A minibinder against a bacterial menaquinone enzyme

The target is 2-succinyl-5-enolpyruvyl-6-hydroxy-3-cyclohexene-1-carboxylic-acid synthase from Flavobacteriaceae, possibly only one domain of it. Its site runs along a largely hydrophobic helix near the N terminus, bordered by more polar loops and helices. The binder is an 89-residue helical protein. All structures and binding outcomes here are computed, with no affinity measurements behind them.

Target sequence: MKIVEACFTFAIMLSDILHAQQVLLLFKKRGVQHIVISPGSRNAPLTISFTNDSFFKCYSIVDERCASHFAMGIAQQLKQPVAVVCTSGSALLNYYPAVTEAFYSEIPLIVLSADRPPHKIDIGDGQTIRQQHVYANHILYDTHLEMINSLDDQEAMATNERLINKAINVAITNHGPVHINVPLKNRSTIR

Starting binder: MSFVDRLAGLGLSDDDFERLMRGFADFLRALAESPEIARRAARAVRRELRRAGVSIADVVRALRRRSRILKRYFPNDELLDEFLDIIAN

Predicted starting complex, target first:
């Protein structure tokens, strides 16, 4: 067994779960119950958190295009906002057809994407893209959360609460897609 | 319970936390092999938490709240306490 790699994975998972829990608590407070997940290594802290909390109804769909259209179907059927969770990188682009449909059909679709920490963006790391504003012409609101490294960082926590609540409000009130981009430190599971 | 308190507990039920720890069972059982291995692992976990820029105090507090579950993987309470103390300091 490689104890050093296991220590790294354990430490990073714990730290990212603390960050992800703010997103989950606000989704729970706002009644966003249906979560469609396209699993990936970077979104693991979000995926683990959602699936381990019985409030959420989670659906695992590997193909991002299928996942995003499935999420729209739930939102239309239930007349509720539904979140679709993807990993970082080009996988996010596979949601664009569904985001466009949600925009014109006025469907409250919440795209929740894992992203790299801010200092790791645009350094040529393979299979990464600029995730902020990726849906610019077909999104009602997009936002990028601040990293939360300490529960005592009340300013960052308050900022993220405001950003998440605004995104959910826009999706519900203005009837359309929104994007919440979540920077996480988690990397691919193998180092 | 305040929002901050929920975050400090990782927002998971005891059952959900136990399922998460089962995903790390091989790692946690390796700590039972010797106090030396446990101490080395604690220092490595501390190092990676520092590199990640997170509050070690918050992480340790969350782990201590779940000591009953974590104790299953350690040969005695003293070693678990030492493991967490090394991470915290």

Edits always refer to binder residues. Each variant is made from, and compared with, the template, the best design up to that point.

After Leu7Phe + Leu10Phe, the binder is predicted to hold the target far more tightly than the starting design does. In the first helix, position 7 keeps target Leu151 and trades Gln22 and Met157 for Gln21. In the following loop, Leu10 only grazes target Leu14, Ile17 and Gln21, whereas Phe10 packs against the first two. The larger rings plausibly fill space that leucine leaves open, though their contributions cannot be separated. This variant becomes the template.

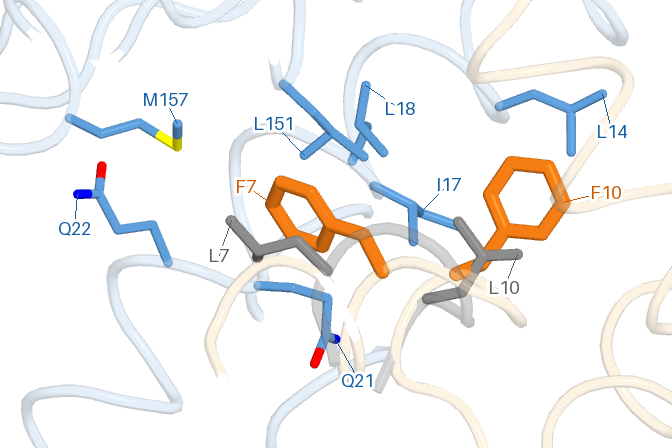
Leu7Phe + Leu10Phe near target Leu14, Ile17, Gln21 and Leu151, with old side chains gray, new ones orange and target residues blue. Dashes in these pictures mark polar contacts in a single prediction; some don't hold up in repeat predictions, and the text doesn't count them.

For the binder carrying Phe10Leu + Gly11Glu, predicted association is strongly disfavored relative to the template. No reliable bound arrangement emerges. The ring lying on target Leu14 and Ile17 is removed, and a charged side chain replaces a flexible loop glycine beside Gln21. Either could unsettle the loop, and the template stands.

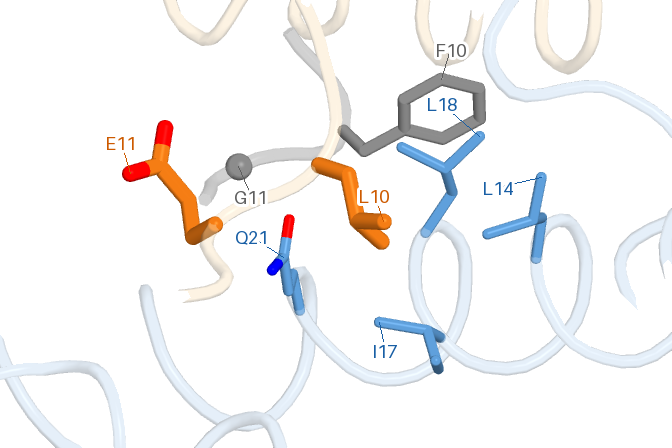
Phe10Leu + Gly11Glu beside target Leu14, Ile17, Leu18 and Gln21.

If Glu48Asp + Leu63Ser is applied, predicted binding falls steeply. The model cannot place this binder with confidence. In the template, Glu48 of the third helix rests on target Phe8, and Leu63 of the fourth on Leu14. Both replacements are shorter and offer less nonpolar surface to these hydrophobic partners.

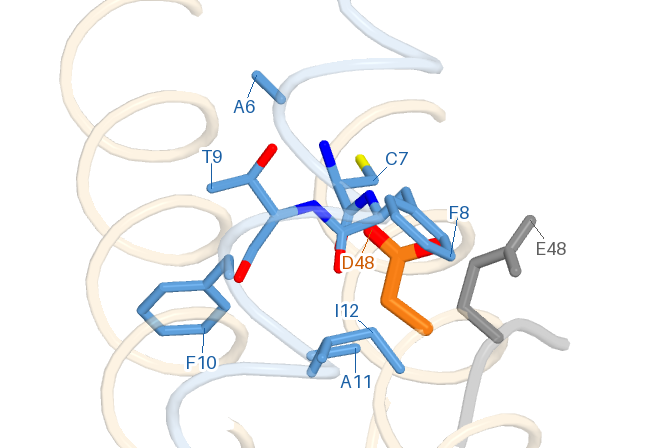
Glu48Asp, laid onto the template's pose, near target Phe8, Ala11 and Ile12.

One would expect the Phe27Ile + Val54Tyr variant to bind much more weakly than the template. Its position on the target is uncertain. Phe27, in the second helix, spans target Met1, Ile3, Ala6, Cys7 and Phe10, a patch isoleucine probably cannot cover. Tyrosine may also crowd the loop site where Val54 meets target Ser15 and Asn149.

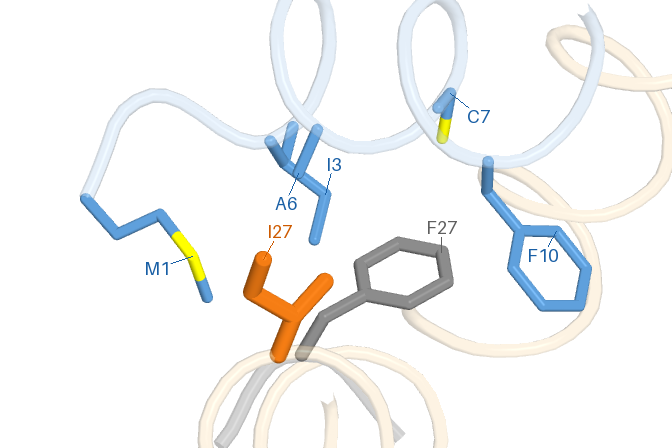
Phe27Ile, laid onto the template's pose, with target Met1, Ile3, Ala6, Cys7 and Phe10.

With Phe10Leu + Phe24Ile, the binder is predicted to bind far less avidly. It finds no dependable docking position. Besides the loop ring, it gives up Phe24, which lies against target Thr9, Phe10 and Met13. Both replacements are hydrophobic, suggesting that size and shape also matter along this helix.

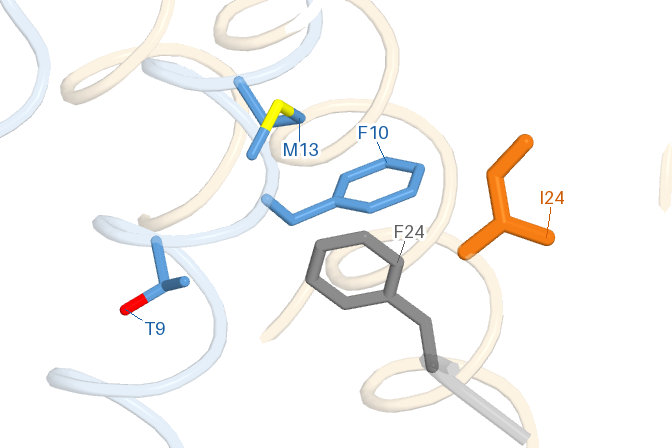
Phe24Ile, laid onto the template's pose, facing target Thr9, Phe10 and Met13.

Following Arg6Gln + Gly11Gln, the binder is expected to bind much less tightly. Arg6 hydrogen-bonds to target Gln21 and forms a salt bridge with Asp53, although it sits near the like-charged Lys28. Gln6 loses these interactions, stays on Leu25 and hydrogen-bonds to Lys29, while Gln11 packs on Gln21 and bonds to it through the backbone. The new bonds apparently do not repay the lost ion pair or the glycine's flexibility.

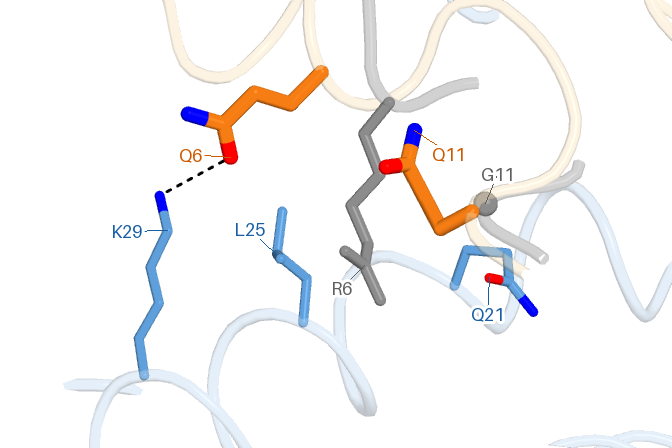
Arg6Gln + Gly11Gln, with the old binder laid onto the new pose, near target Gln21, Leu25 and Lys29.

After Asp16Gln + Asp26Ser, the modelled binder holds on more loosely than the template. Gln16 remains against target Asn52 and adds a hydrogen bond to its backbone, while position 26 loses a faint touch on Met1. Elsewhere, binder Val54 gains target Lys185 and binder Phe10 leaves Ile17. These small, mixed shifts do not clearly explain the decline.

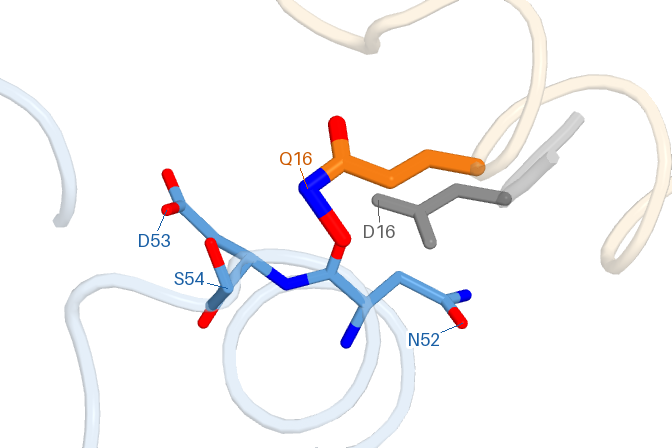
Asp16Gln beside target Asn52, Asp53 and Ser54.

For the binder carrying Arg19Asn + Leu49Val, computed association is heavily disfavored. No convincing complex forms. Arg19, in the second helix, packs against and hydrogen-bonds to target Asn52, and Leu49, in the third, covers Ala11. Both replacements may simply be too short to reach.

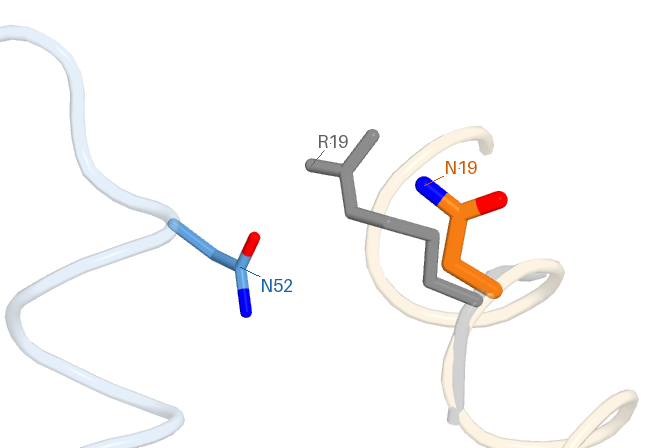
Arg19Asn, laid onto the template's pose, opposite target Asn52.

If Phe3Leu + Arg19Met is applied, predicted binding goes down. Leu3, in the first helix, retains target Gln22 and Leu25 but misses Met157. Met19 cannot replace arginine's hydrogen bond and makes no lasting contact with Asn52. Binder Val54 picks up target Lys185, apparently too little to compensate.

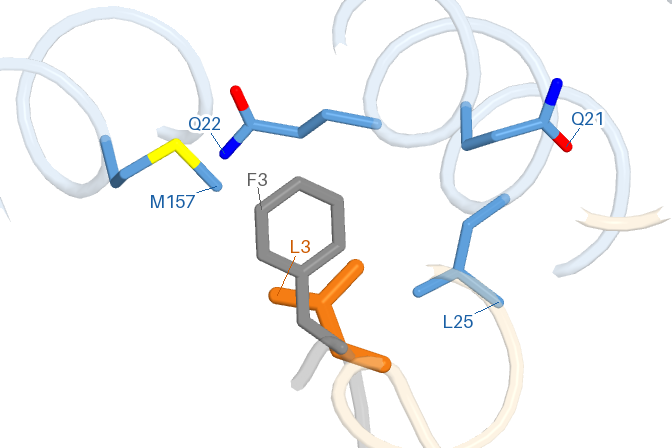
Phe3Leu among target Gln21, Gln22, Leu25 and Met157.

One would expect Ala44Ser + Leu63Gln to weaken binding greatly. The binder's placement becomes unreliable. Ala44 sits against target Cys7 and Leu63 against Leu14, so both edits put polar groups into nonpolar contacts, where they would probably shed water without finding hydrogen-bond partners.

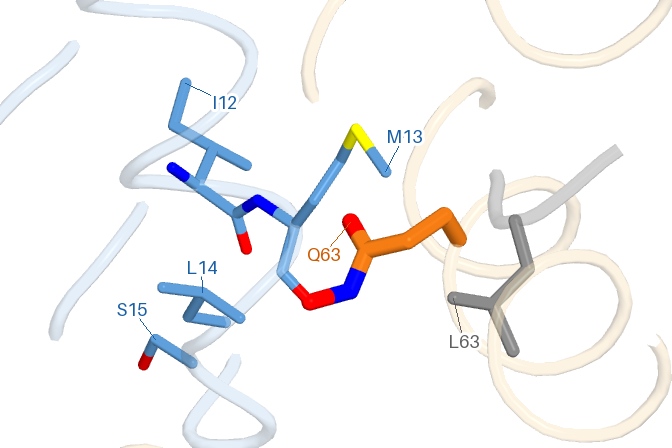
Leu63Gln near target Met13, Leu14 and Ser15.

With Glu48Val + Leu63Thr, the binder is predicted to bind much less avidly. Its bound position is again unresolved. Valine is nonpolar but may fall short of target Phe8, and threonine offers Leu14 little cover. Serine, glutamine and threonine at position 63 all accompany large losses, which suggests a need for a hydrophobic residue, although none is tested alone.

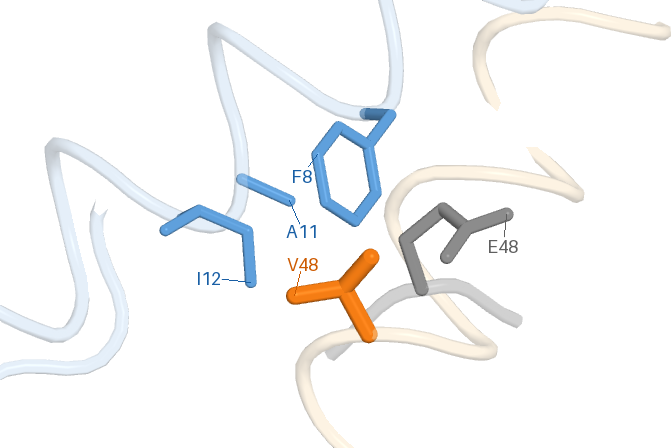
Glu48Val, laid onto the template's pose, near target Phe8, Ala11 and Ile12.

Following Val45Ala + Ser55Gln, the binder is expected to bind far less tightly. The model settles on no trustworthy arrangement. Alanine trims the side chain that meets target Cys7. Ser55 packs on target Ser150 and pairs backbone to backbone with Asn149; glutamine could make the same bond, but its bulk might displace the loop.

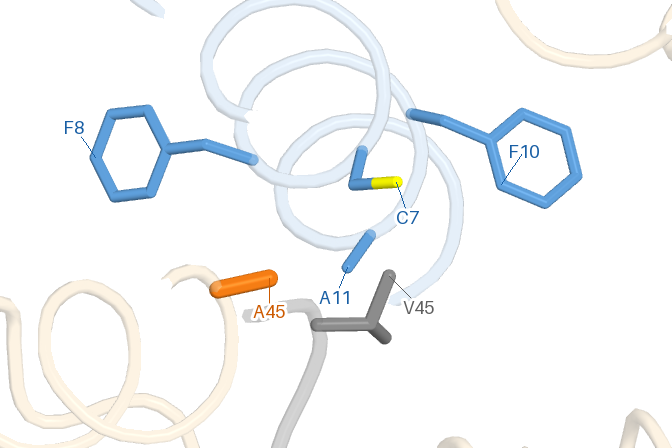
Val45Ala facing target Cys7, Phe8, Phe10 and Ala11.

After Phe27Met + Asp58Ile, the binder's predicted hold is much looser than the template's. No well-defined complex results. Flexible methionine, like isoleucine earlier, lacks the flat ring that covers the patch around target Ala6 and Phe10. In the fourth helix, Ile58 cannot make Asp58's side-chain hydrogen bond to the backbone of target Leu151.

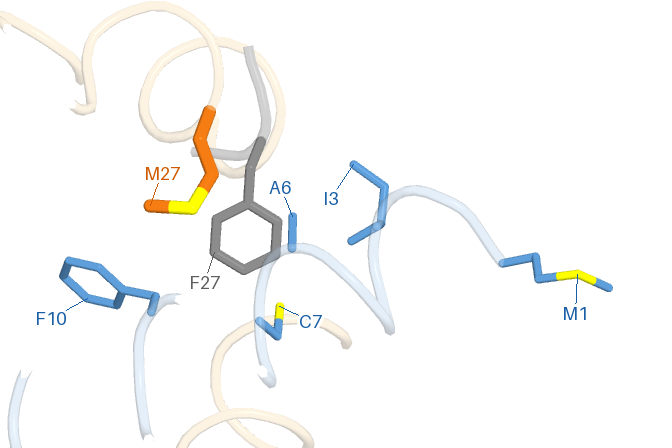
Phe27Met with target Met1, Ile3, Ala6, Cys7 and Phe10.

For the binder carrying Phe3Trp + Val4Met, predicted association is favored over the template. Trp3 keeps target Gln22 and Met157, leaves Leu25 and reaches Glu161, while Met4, like valine, only brushes Leu151. The broader indole is a plausible contributor, but the whole interface adjusts. Binder Asp16 gains a hydrogen bond to the target Ser54 backbone, Val45 gains target Ala11, and binder Phe10, Met21 and Val59 each lose a contact. Both edits are carried forward.

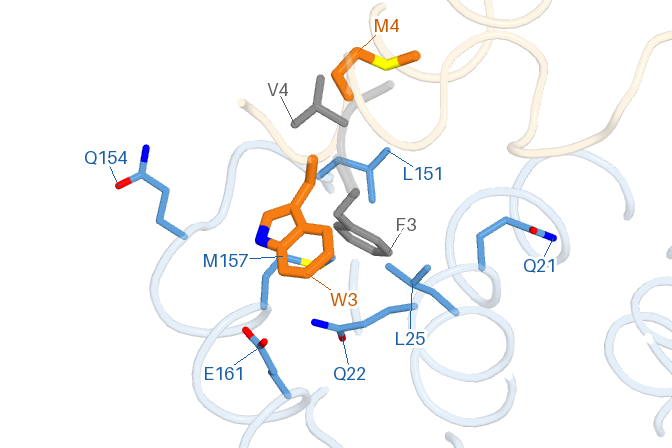
Phe3Trp + Val4Met near target Gln22, Leu25, Leu151, Met157 and Glu161.

If Leu49Met + Asp58Asn is applied to this new template, predicted binding goes up. Met49 covers target Ala11 as leucine does. Asp58 lies close to the like-charged target Asp152; Asn58 keeps the bond to the Leu151 backbone and hydrogen-bonds to Ser150 and Asp152 instead of His19. Exchanging repulsion for a hydrogen bond probably helps, even though binder Arg61 loses its salt bridge to Asp152. Binder Met4, Val45 and Leu63 also gain packing. This variant becomes the template.

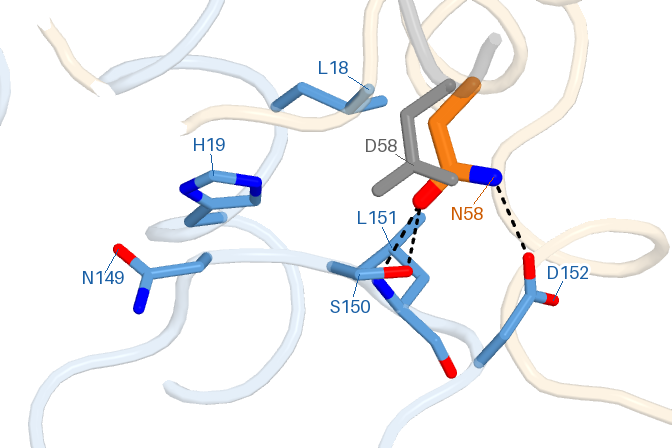
Asp58Asn among target His19, Ser150, Leu151 and Asp152.

One would expect the Phe10Glu + Ala44Phe variant to bind far more weakly than the template. It cannot be docked with any certainty. Glutamate brings a charge to where the ring now rests on target Leu14 and Leu18, and phenylalanine may be too large for alanine's place against Cys7.

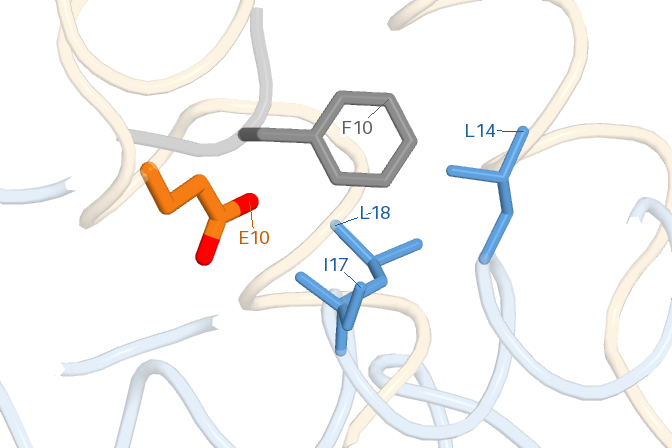
Phe10Glu, laid onto the template's pose, beside target Leu14, Ile17 and Leu18.

With Trp3Gln + Arg19Thr, the binder is predicted to bind far less avidly. The model offers no credible placement. Glutamine lacks the broad face that Trp3 now lays across target Gln22, Leu25, Met157 and Glu161, and threonine probably cannot reach Asn52 as Arg19 does.

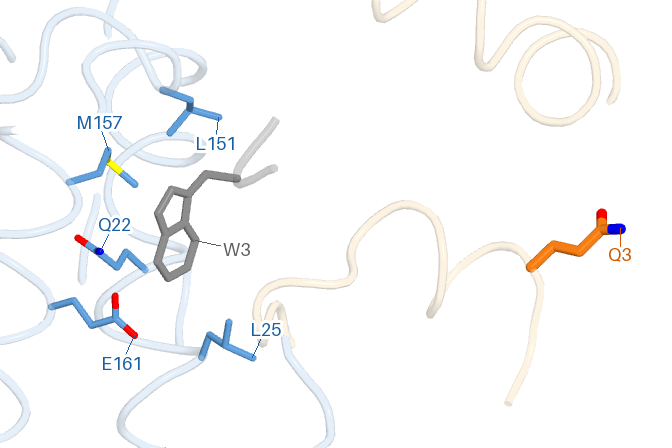
Trp3Gln, laid onto the template's pose, near target Gln22, Leu25, Met157 and Glu161.

The best design overall carries Phe3Trp + Val4Met + Leu7Phe + Leu10Phe + Leu49Met + Asp58Asn. Its interface is modelled with confidence, and its predicted binding is far stronger than the starting binder's.

Final binder: MSWMDRFAGFGLSDDDFERLMRGFADFLRALAESPEIARRAARAVRREMRRAGVSIANVVRALRRRSRILKRYFPNDELLDEFLDIIAN

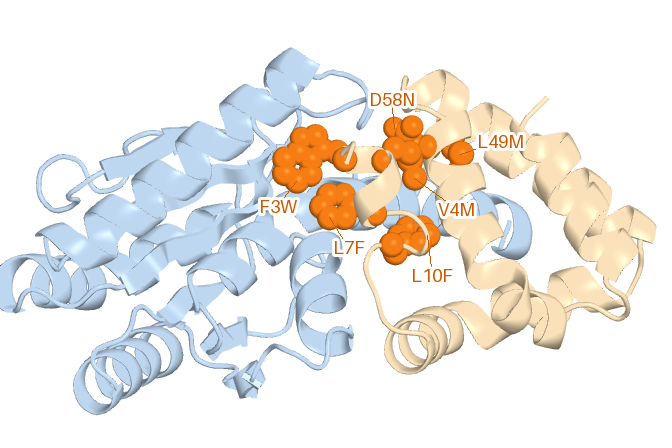
The final complex, with the target pale blue, the binder pale orange and side chains that differ from the start as orange spheres.

The predictions favor aromatic cover along the target's N-terminal helix: binder Phe27 and Phe24 over the stretch from target Ile3 to Leu14, Phe10 on Leu14 and Leu18, Phe7 between Gln21 and Leu151, and Trp3 reaching Met157. Around these rings, they favor small nonpolar Ala44 and Val45 against target Cys7, long side chains at 48 and 49 over Phe8 and Ala11, and Leu63 on Leu14.

At the polar margins, they favor a neutral hydrogen-bonding residue at 58 beside target Asp152, compact Val54 and Ser55 near Asn149, and retention of Arg6, Gly11, Asp16 and Arg19. They disfavor shrinking the rings, putting polar groups on hydrophobic contacts and adding bulk at close-fitting positions. Because every variant pairs two edits, each single-position preference remains an inference.